Scientist: The target is a tautomerase family protein from Desulfovibrionaceae: MPQVRINMIKGRSRAEKLAVSGVVRQAMASALGVPESGTNHRFVEFQREDWILPEGASERFVLIEATLFAGRSSQAKGDFYAAVTAGLTALGVPESDVLIVLIEGPRENWGLRGGQRADLIDMGYRVGV

The starting minibinder is: HDRLEREREFEEEFRRALRRLLRQQRRNARRFAREIAEALRSGGEDGVSPPEARRAFTAIAVSQAVDLAAFLRRWRRAMRRRRRD

All structures and binding effects here are computed predictions, not laboratory measurements.

The first variant is Leu21Ser + Arg55Tyr + Arg73Lys. Binder Leu21 grazes target Ser30, Arg55 grazes target Leu91, and Arg73 forms a salt bridge with target Asp79. What happens?

Colleague: Predicted affinity decreases sharply, and no reliable bound arrangement emerges. Lysine keeps the charge with less reach, but the loss cannot be assigned to any one edit.

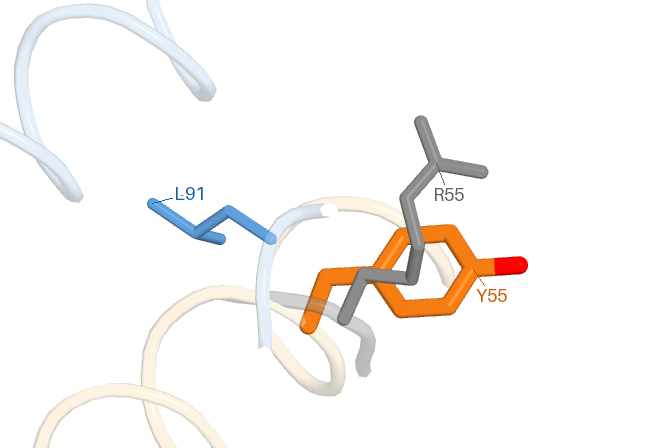
Arg55Tyr beside target Leu91, with the old side chain gray, the new one orange and target residues blue. Throughout, dashed lines are the polar contacts of just the one model drawn; the discussion ignores those that don't recur across predictions.

Scientist: Back on the starting design, what about Arg74Thr? This second-helix arginine also pairs with target Asp79.

Colleague: That is predicted to be strongly deleterious, leaving the binder's placement uncertain. Threonine is short and uncharged, so the missing salt bridge is a likely cause.

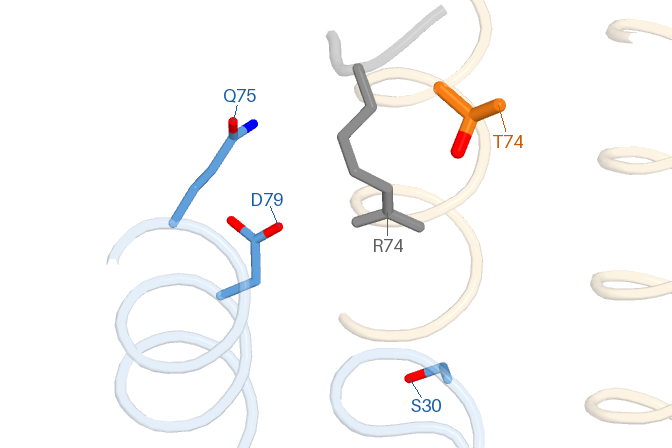
Arg74Thr laid onto the earlier design's pose, near target Ser30, Gln75 and Asp79.

Scientist: And Asp67Gly? On the same helix, Asp67 lies against target Ser30 and hydrogen-bonds to it.

Colleague: Predicted affinity increases, making this the best design so far. Gly67 only skims target Gln26, Ser30 and Ala83, while binder Gln25 gains a hydrogen bond to target Gln26. Perhaps burying a carboxylate here costs more than its hydrogen bond repays.

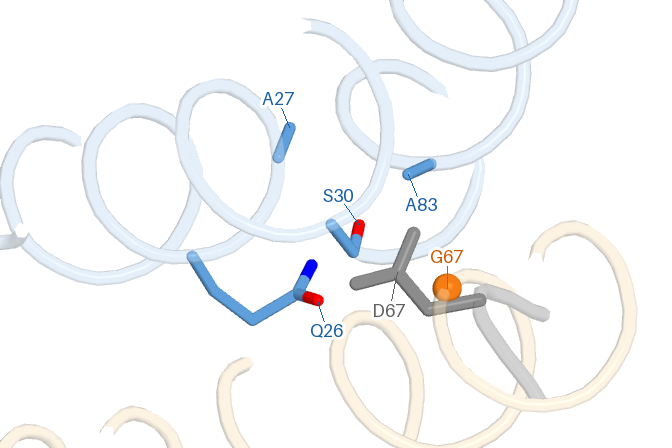
Asp67Gly among target Gln26, Ala27, Ser30 and Ala83.

Scientist: Next is Glu38His + Glu52Ile + Arg74Ile. Glu38 has no lasting target contact. Glu52 hydrogen-bonds to target Ser13 but sits near the like-charged Glu16. Arg74 engages target Asp79 and the Ser30 backbone.

Colleague: The set is predicted to be highly deleterious, with no dependable complex. Losing Arg74 could be enough, given the threonine result, though the other edits may contribute.

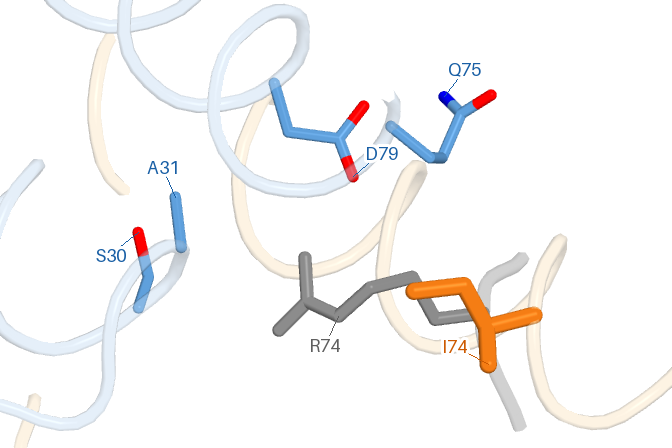
Arg74Ile near target Ser30, Ala31, Gln75 and Asp79.

Scientist: How about Gln24Asp + Ser63Thr + Arg74Leu? Gln24 rests on target Ala29. Ser63 touches target Val23 and hydrogen-bonds to Gln26 and the Ala83 backbone. Arg74 has the same partners as before.

Colleague: Predicted affinity decreases. Asp24 hardly reaches Ala29, and Leu74 makes no stable contact. Thr63 meets target Val23, Gln26, Ala27 and Ala83 without serine's hydrogen bonds. Lost polar contacts probably matter, but their shares are unclear.

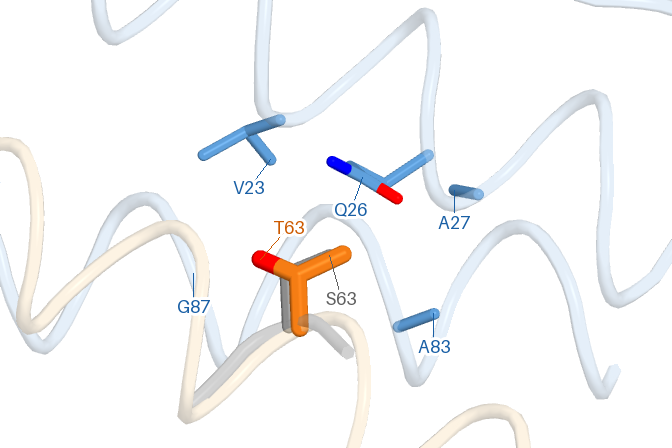
Ser63Thr among target Val23, Gln26, Ala27, Ala83 and Gly87.

Scientist: What does Ala70Gly do? That second-helix alanine sits against target Asp79.

Colleague: It is predicted to be beneficial and joins Gly67 in the best design so far. Gly70 only brushes Asp79, but binder Arg74 gains contact with target Ala31 and Ala76. Removing the methyl may let the helix settle closer, outweighing glycine's usual cost to helix stability.

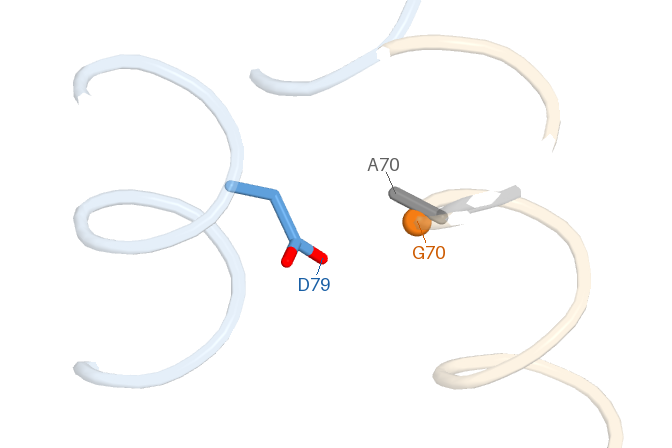
Ala70Gly beside target Asp79.

Scientist: And Gln25Gly, on the first helix? The glutamine hydrogen-bonds to target Gln26.

Colleague: Predicted affinity decreases steeply. Gly25 scarcely meets Gln26, and binder Glu52 loses its hydrogen bond to target Ser13. Here the side chain seems useful, and glycine may also loosen the helix.

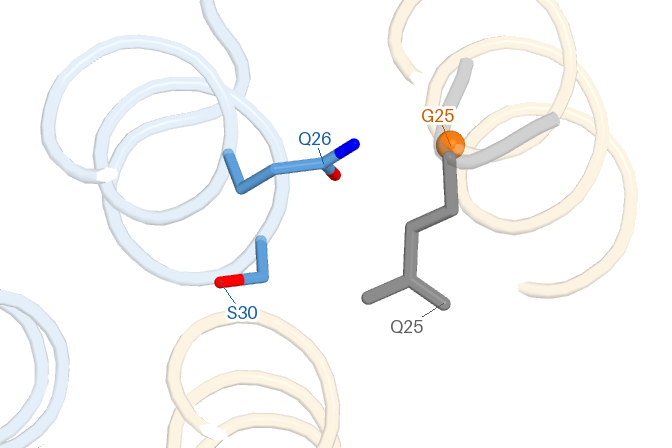
Gln25Gly near target Gln26 and Ser30.

Scientist: Nearby is Arg27Met. The arginine has only glancing contact with target Glu36.

Colleague: This is predicted to be neutral and is not kept. Methionine touches Glu36 just as lightly, suggesting the charge contributes little.

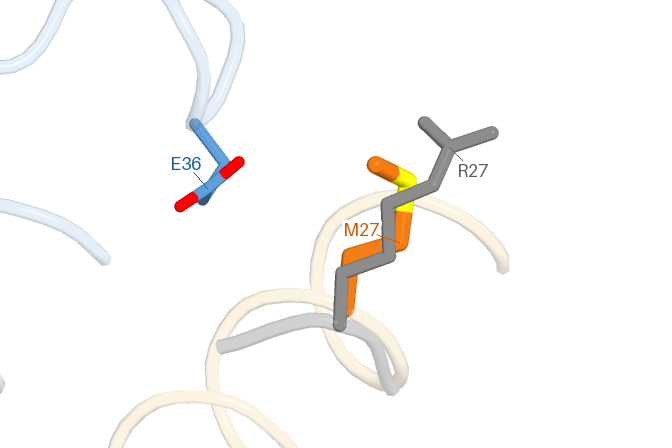
Arg27Met beside target Glu36.

Scientist: Then comes Phe32Tyr + Gln64Lys + Trp75Met. Phe32 covers target Leu18 and Ala19, Gln64 leans on target Gln26, and Trp75 touches target Val129.

Colleague: Together they bring a large decrease in predicted affinity. Lys64 and Met75 keep those partners, but Tyr32 shifts to target Gly22 and Arg25, hydrogen-bonding to the latter. Binder Asn28 loses its own bond to that arginine. The hydroxyl may draw the ring off its nonpolar patch, although that edit is not isolated.

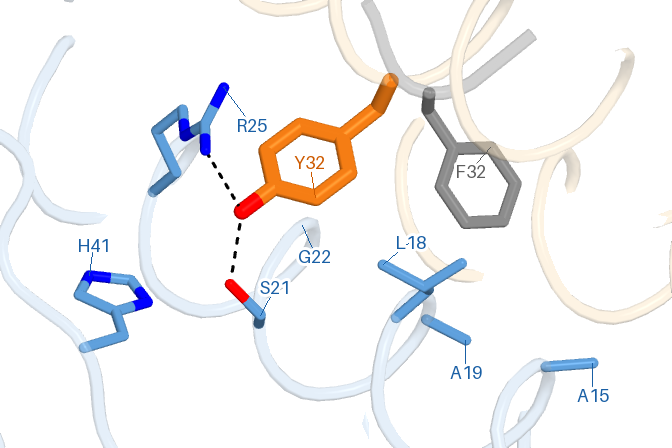
Phe32Tyr near target Leu18, Ala19, Gly22 and Arg25.

Scientist: What about Gln25Thr + Ser63Leu + Arg77Thr? Gln25 and Ser63 both hydrogen-bond to target Gln26. Ser63 also contacts target Val23 and the Ala83 backbone, while Arg77 grazes target Gln75.

Colleague: The combination is predicted to be deleterious. Thr77 gains a hydrogen bond to Gln75, but Thr25 largely loses Gln26. Leu63 presses against target Val23, Gln26, Ala83 and Gly87, and binder Phe32 and Glu35 leave target Leu18. Leucine's bulk could be displacing the binder, with the shorter residue at 25 adding to the loss.

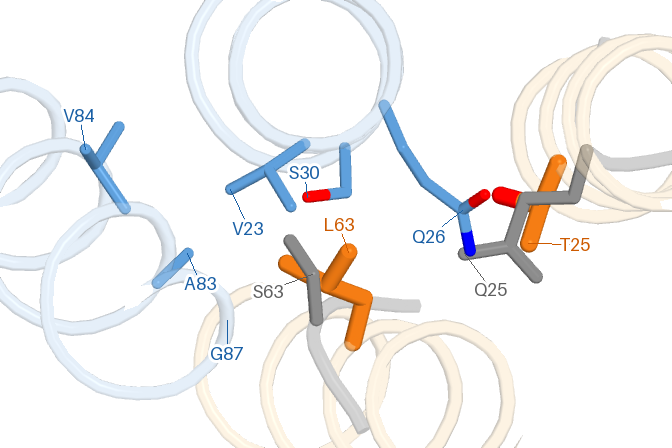
Ser63Leu and Gln25Thr near target Val23, Gln26, Ser30, Ala83 and Gly87.

Scientist: And Ala59Met? This second-helix alanine nestles against target Gly87 and Leu91.

Colleague: Predicted affinity decreases greatly, and the complex is no longer modelled with confidence. The helices probably approach too closely here to admit methionine.

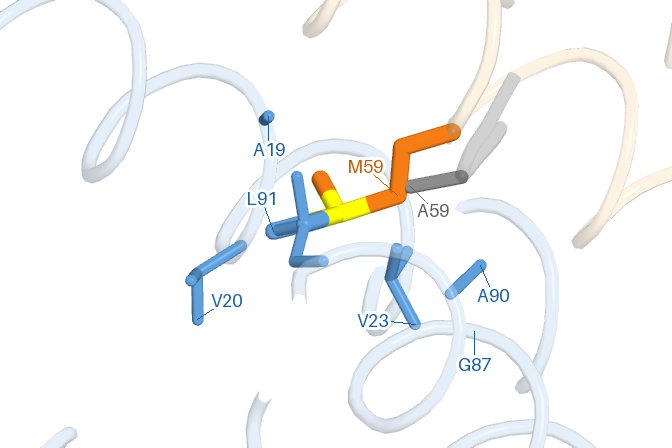
Ala59Met among target Ala19, Val23, Gly87, Ala90 and Leu91.

Scientist: Next is Leu21Ile + Ile60Val + Ser63Ala. Leu21 now rests on target Ser30, and Ile60 on target Gly22 and Val23. Ser63 still touches Val23 and hydrogen-bonds to target Gln26 and Ala83.

Colleague: Predicted affinity increases, and all three enter the best design so far. Ile21 keeps Ser30, Val60 keeps Gly22, and Ala63 keeps Val23 while giving up the hydrogen bonds. Binder Gln25 now lies against target Gln26 and has a backbone hydrogen bond with it. Smaller nonpolar side chains may fit more snugly, but no single edit can take the credit.

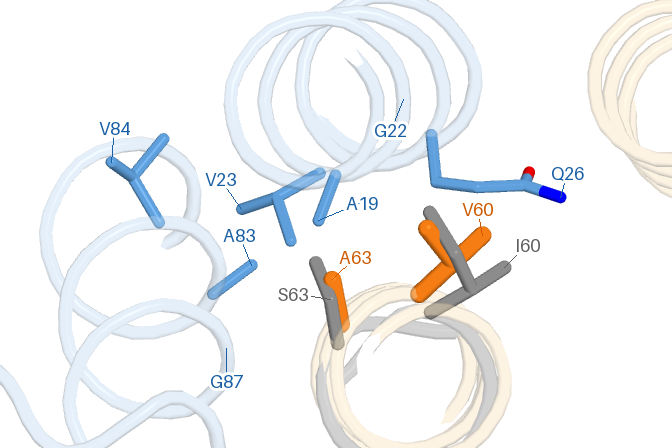
Ser63Ala and Ile60Val near target Gly22, Val23, Gln26, Ala83 and Gly87.

Scientist: How does Arg31Ala + Ala59Gly + Leu68Tyr fare? Arg31 touches target Arg25, despite their like charges, and Thr39. It also forms a salt bridge and a backbone hydrogen bond with target Glu36. Ala59 contacts target Leu91, and Leu68 skims target Ser30.

Colleague: It is predicted to be deleterious. Ala31 retains only simple contact with Glu36, Gly59 makes faint contacts, and Tyr68 remains marginal. Losing either the salt bridge or the methyl against Leu91 could explain it.

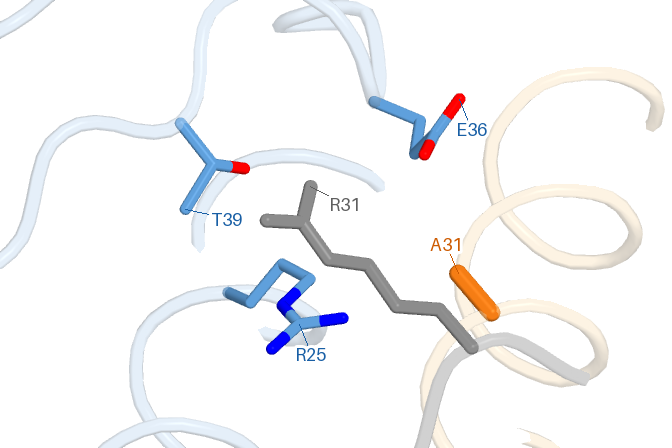
Arg31Ala near target Arg25, Glu36 and Thr39.

Scientist: What about Ala63Gly alone? The alanine sits on target Val23.

Colleague: A large decrease in affinity is predicted. Gly63 loses Val23 and only grazes target Gln26, Ala83 and Gly87, while binder Gln25 loses its hold on Gln26. With threonine and leucine also appearing in poorer variants, this site seems to want a small side chain that still reaches Val23.

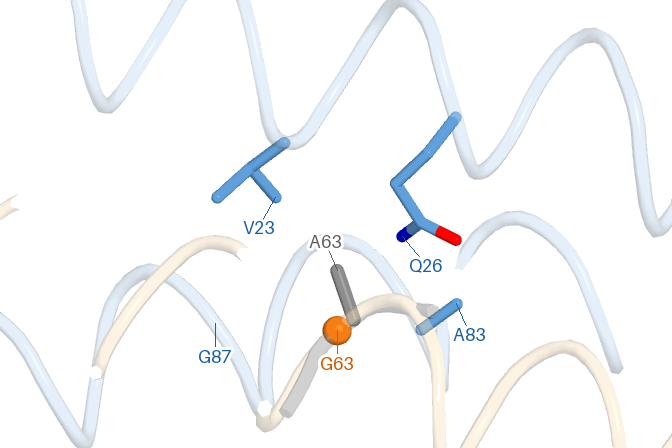
Ala63Gly among target Val23, Gln26, Ala83 and Gly87.

Scientist: And Arg20Lys + Ile36Leu + Asp85Gln? Ile36 rests against target Leu18, and the others have no persistent target contact.

Colleague: Predicted affinity is essentially unchanged, so these are left out. Leu36 touches Leu18 more lightly, while Lys20 and Gln85 stay clear of the target. A conservative swap plus two outside the interface probably disturbs little.

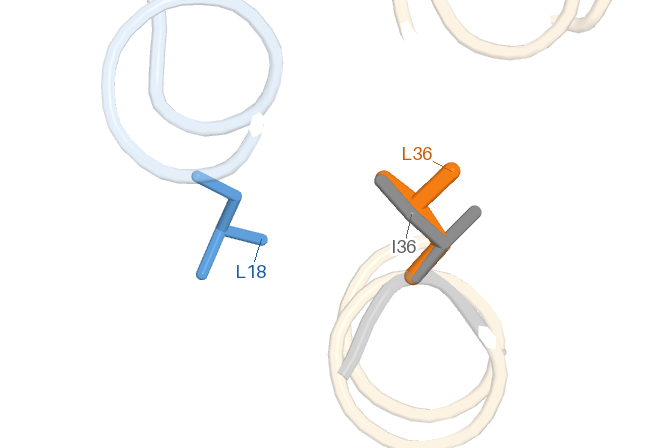
Ile36Leu beside target Leu18.

Scientist: What does Gln25Gly do in the present design, where the glutamine lies against target Gln26 and has a backbone hydrogen bond with it?

Colleague: Again it is predicted to be strongly deleterious. The backbone bond survives, but the side-chain contact goes, and binder Arg31, Ala39 and Arg55 lose target Thr39, Arg14 and Leu91, respectively. That suggests the glutamine helps position the whole binder.

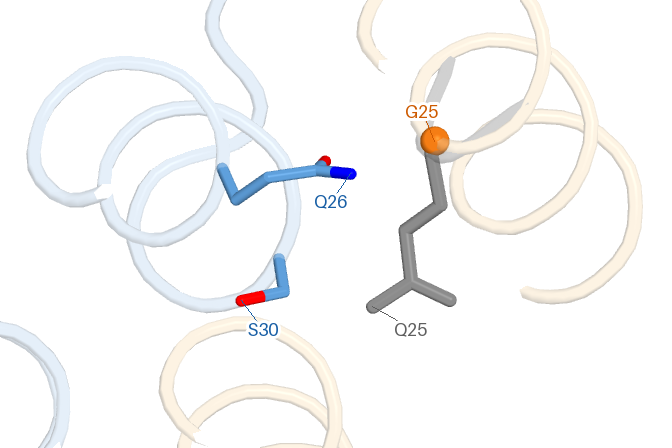
Gln25Gly near target Gln26 and Ser30.

Scientist: Which design is best overall?

Colleague: The one carrying Leu21Ile + Ile60Val + Ser63Ala + Asp67Gly + Ala70Gly. Its predicted affinity is far above the start's, and its interface is modelled confidently. Its sequence is: HDRLEREREFEEEFRRALRRILRQQRRNARRFAREIAEALRSGGEDGVSPPEARRAFTAVAVAQAVGLAGFLRRWRRAMRRRRRD

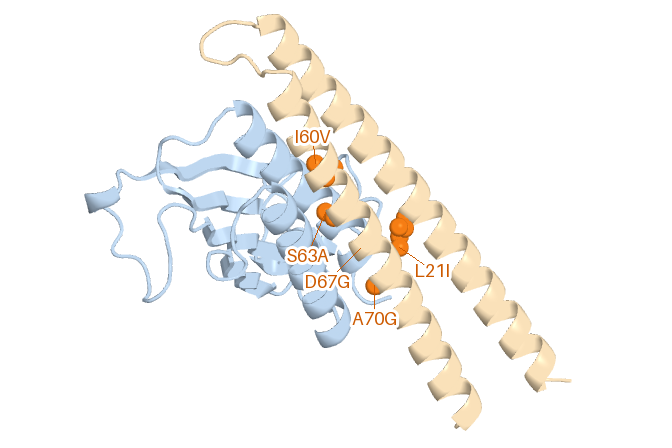
The final complex, with the target pale blue, the binder pale orange and side chains that differ from the start as orange spheres.

Scientist: So what does this target want from a binder?

Colleague: The predictions favor a second helix with small residues facing the target: Ala59 against Leu91, Val60 against Gly22, Ala63 against Val23, and glycines at 67 and 70. Binder Val62 and Val66 cover the target's alanine-rich stretch from Ala82 to Ala90. Further along, binder Arg74 supplies the length and positive charge to engage target Asp79 and the Ser30 backbone.

On the first helix, they favor Gln25 against target Gln26, which binder Asn28 and Gln64 also hydrogen-bond. The best design keeps nonpolar Phe32 over target Leu18 and Ala19, and salt bridges from Arg31 to target Glu36 and from Glu35 to target Arg25, though none of these is tested alone.

They disfavor bulk at binder position 59 and probably 63, aspartate at 67, and shorter, uncharged replacements for Arg74. Glycine suits only particular sites: it is predicted to help at 67 and 70 but to cost heavily at 25 and 63.